# Tuning an antibody Fv against a bacterial carrier domain-containing protein

Target, a bacterial carrier domain-containing protein or one domain of it: MERKILLAELNSIFSDVFDNENLKISETTTSADVEGWDSLAHITLIAEIEEAFKMKFMMKDVIGMKNVGEMLDIIERETA

Starting Fv: VH: QVQLQESGPGLVKPSETLSLTCTVSGFSFSNQYYHWVRQAPGKGLEWLGVINLFATVRYNTPFTSRLTISVDTSKNQFSLKLSSVTAADTAVYYCARGPYTIMRHWGQGTLVTVSS VL: EIVLTQSPDFQSVTPKEKVTITCRASQSVSRRLHWYQQKPDQSPKLLIKHASQLLSGIPSRFSGSGSGTDFTLTINSLEAEDAATYYCQQSSNKHYTFGQGTKLEIK

Structure prediction before any mutation:
């Protein structure tokens, strides 16, 4: 899947999880940039991504990812 | 405010192609999903398919051979073509828009009757 | 394909009563189960997303619960304006299905 298409699909998941149709993410987006992105929302977001792409995050990746760009890297690796 | 409006012929002859367009007004984001849903008279809702602004589609399985959904981002429109229609395709057709999991905004619906 | 089966198909109810509608999925949909209201001659309207999250502007008498395969929509004190058909919808794997609907009428 092309990375820009993956980012658009991920943005749709973010919009749903954070209840914000106007939310626009980029590869540099962090939890500090998104209102409501606390540890509980992170776990919810991970679960939604796993279902959407039929993949699993390793716990080290859940804990260690720093931004959306790293999230995209992991998704690409785990869906290759 | 996001608004959706279905347009197209209300009467289609059997064996012909049903063709509808949904015009989206207000603002829209490329992170949204655009759906077609229909409802036969007195019946429930039936999801037909979905498209994103990159023209990636998913069709409900019974319709994969007859259904084409397309998008024209320059006009903020997406379209449905359903080939080889029969009386069983008589329904109110809705377009809808939302994020990945839900259909947040719906058009008014348009009745399409398949009759000779 | 994930089949959603609602119960009951139809219920005649008195205002102020508590109404419970169920939706059972043929396989787990986790919390990806959403509820819509459709009044006569109107488009469907989203009430609840992700099993239990009430949308802004929806009266608090509506609530949802469940996870996995068994889900419930509750109207705690029915109003006359709640006469409508209610649909559950699942969103697993970008393949969306609706339940067959539950019609509520006022006695």
């Amino acid at each position: 899947m092309e990375r820009k298409i993956l980012l658009a699909e991920l943005n749709s998941i973010f919009s749903d999880v954070f209840d914000n149709e106007n939310l626009k993410i980029s590869e540099t987006t962090t939890s500090a940039d998104v209102e409501g992105w606390d540890s509980l929302a992170h776990i919810t977001l991970i679960a939604e991504i796993e279902e959407a792409f039929k993949m699993k995050f390793m716990m080290k990746d859940v804990i260690g990812m720093k931004n959306v760009g790293e999230m995209l890297d992991i998704i690409e690796r785990e869906t290759a | 405010q996001v608004q959706l409006q279905e347009s197209g012929p209300g009467l289609v002859k059997p064996s012909e192609t049903l063709s509808l367009t949904c015009t989206v007004s207000g603002f829209s984001f490329s992170n949204q999903y655009y759906h077609w849903v229909r409802q036969a008279p007195g019946k429930g809702l039936e999801w037909l398919g979905v498209i994103n602004l990159f023209a990636t589609v998913r069709y409900n399985t019974p319709f994969t051979s007859r259904l084409t959904i397309s998008v024209d981002t320059s006009k903020n429109q997406f379209s449905l073509k359903l080939s080889s229609v029969t009386a069983a395709d008589t329904a109110v057709y809705y377009c809808a828009r939302g994020p990945y999991t839900i259909m947040r905004h719906w058009g008014q619906g348009t009745l399409v009757t398949v009759s000779s | 394909e994930i089949v959603l089966t609602q119960s009951p198909d139809f219920q005649s109810v008195t205002p102020k009563e508590k109404v419970t509608i169920t939706c059972r999925a043929s396989q787990s949909v986790s919390r990806r189960l959403h509820w819509y209201q459709q009044k006569p001659d109107q488009s469907p309207k989203l009430l609840i997303k992700h099993a239990s999250q009430l949308l802004s502007g929806i009266p608090s008498r509506f609530s949802g619960s469940g996870s996995g395969t068994d889900f419930t929509l509750t109207i705690n004190s029915l109003e006359a304006e709640d006469a409508a058909t209610y649909y559950c919808q699942q969103s697993s794997n970008k393949h969306y299905t609706f339940g067959q609907g539950t019609k509520l009428e006022i006695k």

The site was mostly helical and strongly acidic. Target helices presented D16, E48 and E51 alongside S12 and the nonpolar I5, A8, I13 and A52, while loops supplied D19, E21 and K54. Numbering runs sequentially along each chain, without an antibody scheme. All structures were predicted, and the binding outcomes were computed from their interfaces rather than measured.

## 1. Heavy-chain F27M and F29L

In CDR-H1, F27 rested against target N22, while F29 had no consistent contact. Predicted affinity was essentially unchanged, and the starting design remained the reference. M27 only grazed N22 and L29 stayed off the target, suggesting that neither ring mattered much.

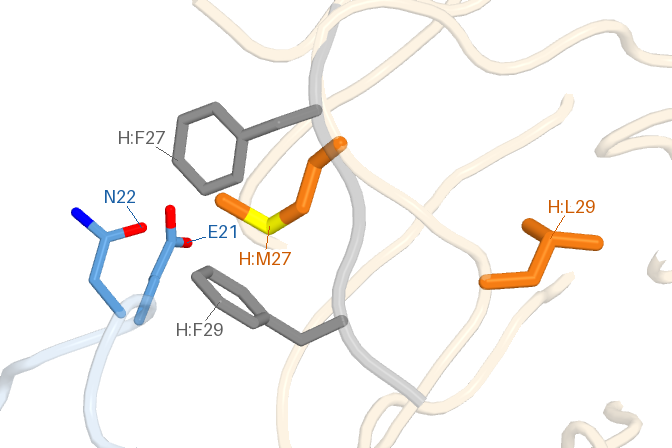
Heavy-chain F27M and F29L near target E21 and N22, with old side chains gray, new ones orange and target residues blue. The close-ups each come from a single predicted structure, whose polar contacts are dashed; the description keeps to bonds found in a majority of the models.

## 2. Heavy-chain Y100H and light-chain S92K

Y100, in CDR-H3, made a backbone hydrogen bond to target S12 and packed against S12, I13 and A52. S92, in CDR-L3, brushed target E51. The candidate ranked level with the reference and was set aside. H100 kept the backbone bond and lay against target I13 and D16, apparently an adequate substitute. K92 formed no salt bridge with E51, despite its complementary charge.

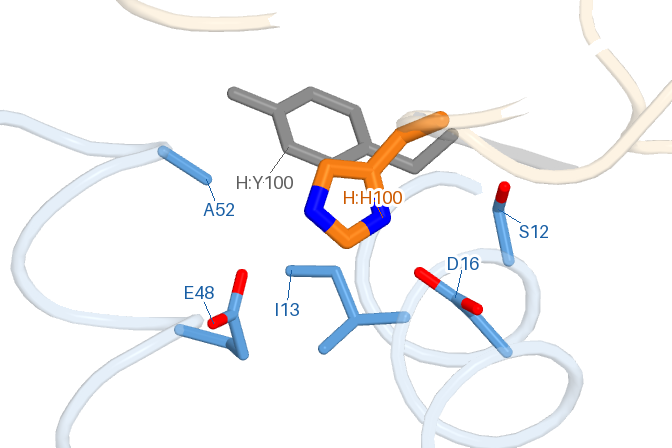
Heavy-chain Y100H with target S12, I13, D16, E48 and A52.

## 3. Heavy-chain Y33Q and Y100H

The same histidine change came with replacement of Y33, which, like Y100, leaned on target S12. The modelled interface improved, making this the new reference.

Q33 scarcely reached S12, while H100 now hydrogen-bonded to target E48, and heavy-chain P99 gained packing against target S15 and E21. These gains apparently outweighed the lost links from heavy-chain T101 to target D16 and light-chain K94 to target E9. Removing the Y33 ring may have let CDR-H3 settle differently, although neither change was tested alone.

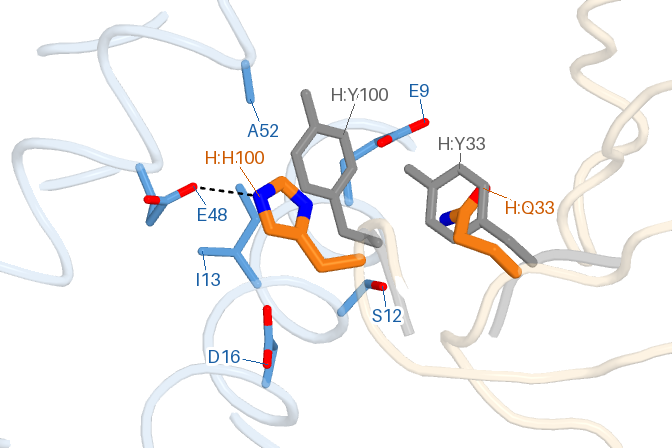
Heavy-chain Y33Q and Y100H with target E9, S12, I13, D16, E48 and A52.

## 4. Heavy-chain N31L and P99I

N31 sat against target A8 and N11, and P99, in CDR-H3, against S15, D16 and E21. Predicted affinity decreased sharply, and both changes were dropped. The Fv could not be placed reliably, leaving no contacts to interpret. Proline restricts the backbone, so its loss may have unsettled the loop.

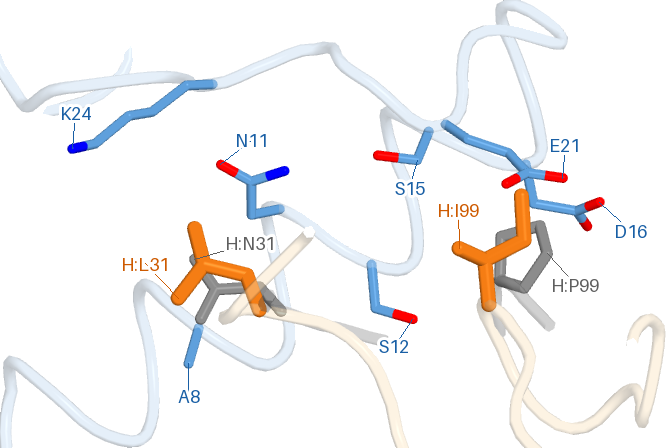
Heavy-chain N31L and P99I with target A8, N11, S15, D16 and E21.

## 5. Heavy-chain H100Q and H105R

These CDR-H3 histidines hydrogen-bonded to target E48 and E21, respectively. The candidate ranked lower, so the reference stood. Q100 preserved the backbone bond and packing but missed E48. R105 and heavy-chain R97 formed salt bridges with target E21, which lost its contact with heavy-chain P99. The added charge pairing seemingly could not make up for those losses.

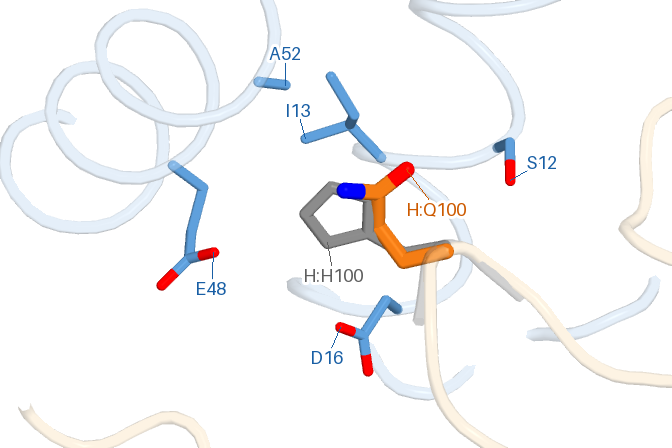
Heavy-chain H100Q with target S12, I13, D16, E48 and A52.

## 6. Heavy-chain N31F and H105W

Large aromatics replaced N31, beside target A8 and N11, and H105, the hydrogen-bond partner of target E21. Together they were predicted to weaken binding and were not kept. F31 touched the same residues, and W105 retained the hydrogen bond while adding packing against E21. The contacts did not explain the decline.

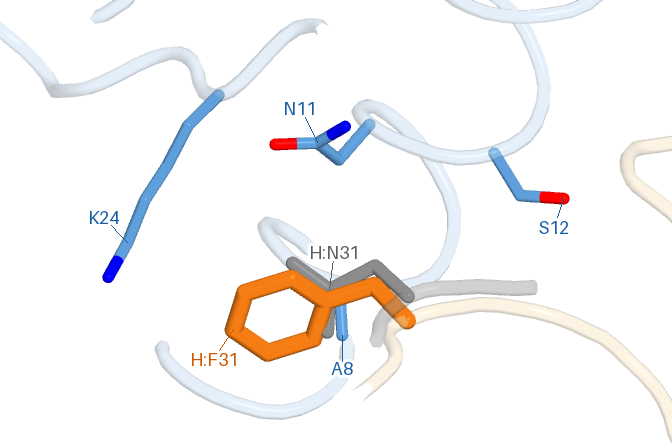
Heavy-chain N31F with target A8, N11, S12 and K24.

## 7. Heavy-chain Q32H and light-chain H50Y

Q32, in CDR-H1, skimmed target S12, S15 and E21, while H50, in CDR-L2, packed against and hydrogen-bonded to target D16. Predicted binding held steady, as did the reference. H32 lay against E21, and Y50 kept the D16 bond while reaching target T44 and E48. Packing lost at target K4 and N22, and between heavy-chain P99 and E21, may have offset the gains.

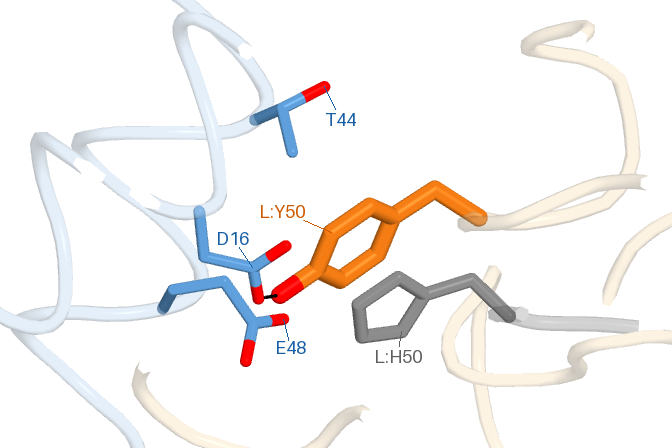
Light-chain H50Y with target D16, T44 and E48.

## 8. Heavy-chain P99R and light-chain R32N

P99 nestled against target S15, D16 and E21. R32, in CDR-L1, formed a salt bridge with target E48 and lay along E51. This candidate ranked far lower and was discarded. No dependable binding orientation emerged. Losing the proline's rigidity, the arginine's charge or both could have been responsible.

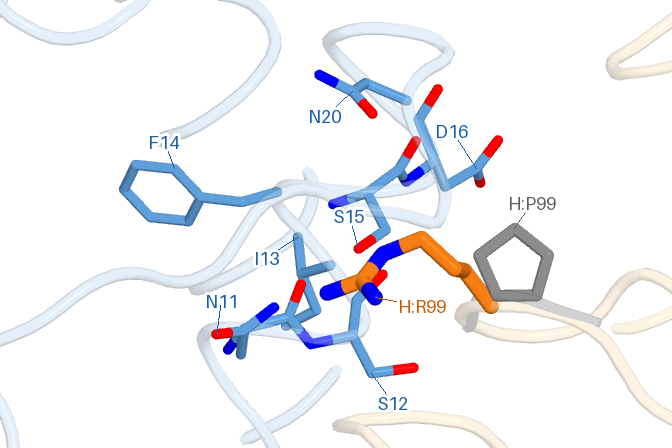
Heavy-chain P99R, laid onto the reference pose, with target N11 through D16 and N20.

## 9. Heavy-chain F54L and light-chain R32N

R32, the partner of target E48, was replaced again, now alongside F54, whose CDR-H2 ring covered target K4, I5 and A8. The modelled interface deteriorated, and the reference was retained. L54 no longer reached A8. N32 hydrogen-bonded to target E51, but E48 lost both its salt bridge and its bond to heavy-chain H100, a plausible cause of the decline.

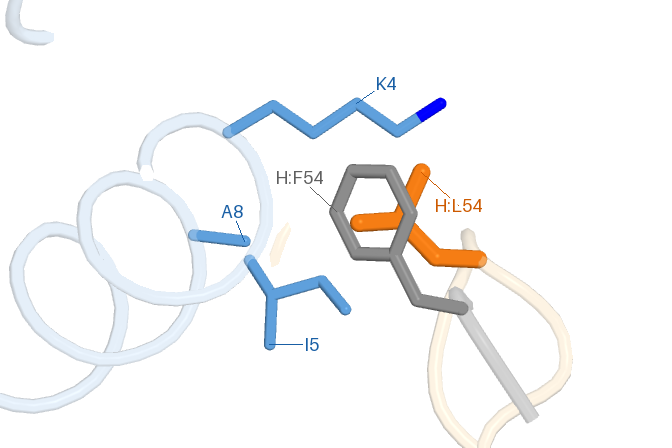
Heavy-chain F54L with target K4, I5 and A8.

## 10. Heavy-chain F27S and light-chain S92H

F27 still rested on target N22, and S92 hardly reached target E51. Predicted affinity increased, and both changes entered the reference.

S27 had no lasting contact, but H92 hydrogen-bonded to E51. Light-chain N93 added a backbone bond to that glutamate, and light-chain K94 regained its salt bridge to target E9 and packed against target A52. Better seating of CDR-L3 seemed the likely explanation, although a contribution from F27S could not be excluded.

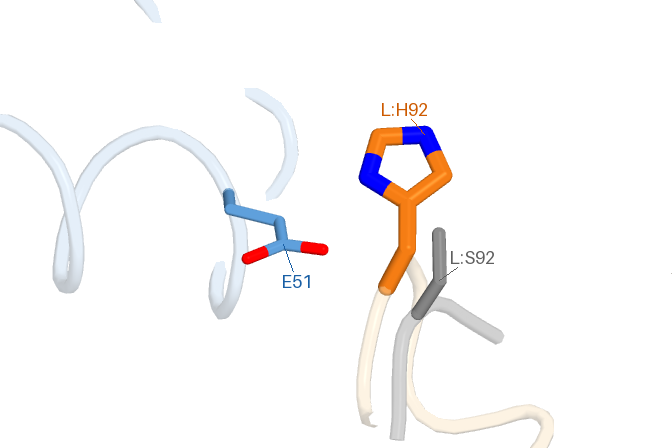
Light-chain S92H with target E51.

## 11. Heavy-chain H100K and light-chain H50T

H100 bonded to target S12 and E48 while touching I13 and D16, and H50 bonded to D16. The changes were predicted to impair binding severely and went no further. The complex was too uncertain for its contacts to be read. Even beside acidic residues, a flexible lysine and a short threonine may have been poor substitutes for rings that both packed and hydrogen-bonded.

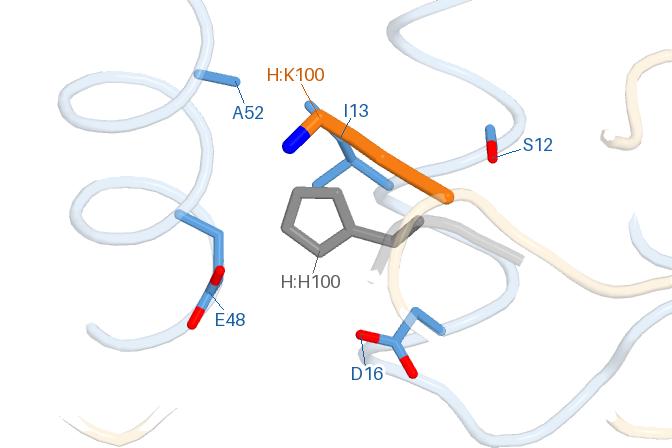
Heavy-chain H100K with target S12, I13, D16, E48 and A52.

## 12. Heavy-chain N52L and P99N

N52, in CDR-H2, made only glancing contact with target E9, whereas P99 fitted against target S15, D16 and E21. The modelled interface deteriorated greatly, leaving the reference in place. L52 remained peripheral, N99 kept only S15, and heavy-chain N31 and F54 both lost target A8. The proline may therefore have helped position neighboring loops, although it was never changed alone.

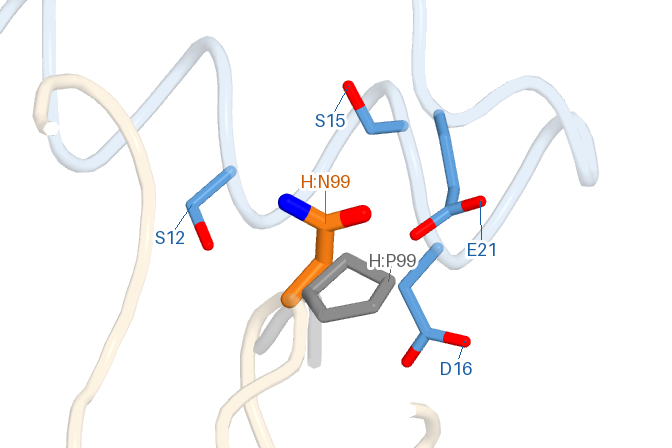
Heavy-chain P99N with target S12, S15, D16 and E21.

## 13. Light-chain K49R and S91N

The framework residue K49 formed salt bridges with target D16 and D19 and bonded to the D16 backbone. S91, in CDR-L3, had no regular partner. The ranking barely moved, and neither change was adopted. R49 kept D19 and the backbone bond but lost the D16 salt bridge, while N91 stayed unengaged. New hydrogen bonds from heavy-chain T101 to D16 may have compensated.

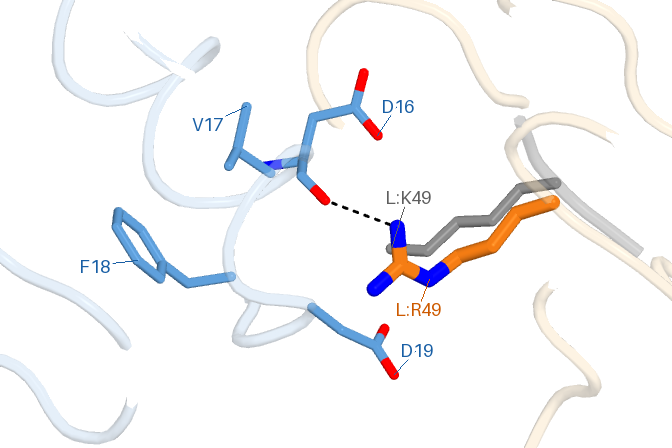
Light-chain K49R with target D16, V17, F18 and D19.

## 14. Heavy-chain F54M and I102T

F54 covered target K4, I5 and A8, while I102, in CDR-H3, just brushed target D16. The pair was predicted to strengthen binding and was carried forward.

M54 merely grazed I5, but T102 hydrogen-bonded to D16, and heavy-chain Q32 gained a bond to target E21. Light-chain K94 lost target E9 and A52. A hydroxyl suits a neighboring carboxylate better than a hydrocarbon does, and removing the ring may have let the Fv shift toward the acidic residues. The two effects were not separated.

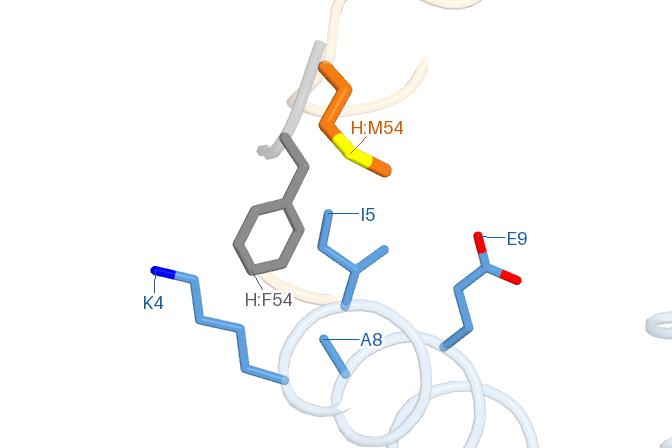
Heavy-chain F54M with target K4, I5, A8 and E9.

## 15. Heavy-chain M54F and R104K

M54 lightly touched target I5, and R104, in CDR-H3, formed a salt bridge with target D19. Predicted affinity decreased steeply, so the reference stayed. F54 recovered packing against target I5 and A8, but K104 paired with E21 instead of D19. Heavy-chain Q32 lost its bond to target E21, and light-chain R32 and N93 lost polar links to target E51. Since earlier references had tolerated F54, the lysine was the likelier, though unproven, cause.

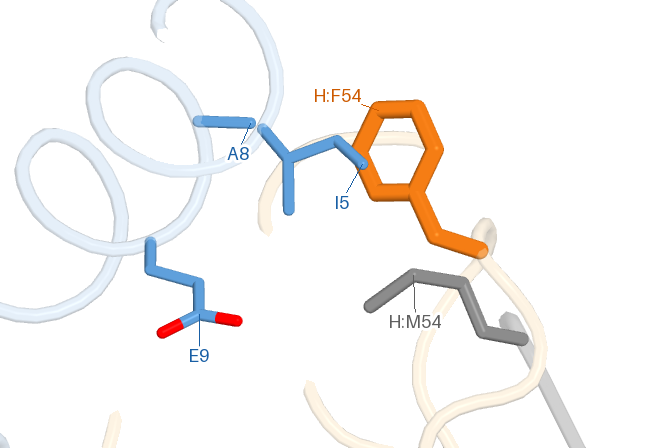
Heavy-chain M54F with target I5, A8 and E9.

## The best design and what the target favored

Candidate 14 was the best overall and ranked far higher than the start, with a confidently predicted interface. It carried heavy-chain F27S, Y33Q, F54M, Y100H and I102T, plus light-chain S92H.

Final Fv: VH: QVQLQESGPGLVKPSETLSLTCTVSGSSFSNQQYHWVRQAPGKGLEWLGVINLMATVRYNTPFTSRLTISVDTSKNQFSLKLSSVTAADTAVYYCARGPHTTMRHWGQGTLVTVSS VL: EIVLTQSPDFQSVTPKEKVTITCRASQSVSRRLHWYQQKPDQSPKLLIKHASQLLSGIPSRFSGSGSGTDFTLTINSLEAEDAATYYCQQSHNKHYTFGQGTKLEIK

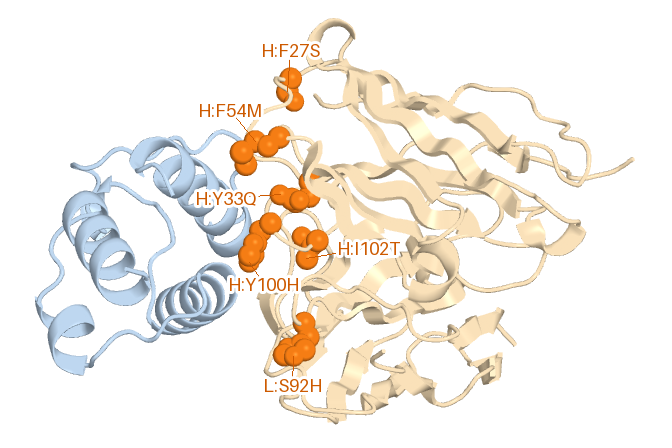
The final complex, with the target pale blue, the binder pale orange and side chains differing from the start as orange spheres.

The predictions favored well-placed hydrogen-bond donors and positive charges around the target's carboxylates. On the heavy chain, that meant histidine at 100 for target E48, threonine at 102 for D16, arginine at 104 for D19, and glutamine at 32 and histidine at 105 for E21, with proline at 99 packed against the helix. On the light chain, it meant arginine at 32 for target E48 and E51, a basic residue at 49 for D19, a hydrogen-bonding ring at 50 for D16, and histidine at 92 for E51.

Aromatics at heavy-chain 27, 33 and 54 appeared dispensable. The predictions disfavored candidates that replaced heavy-chain P99, H105 or R104, removed light-chain R32, put glutamine or lysine at heavy-chain 100, or placed a bulky hydrophobe at heavy-chain 31. Because changes came in pairs, these preferences remain inferences, but the placement of a polar group seemed to matter more than added charge or bulk.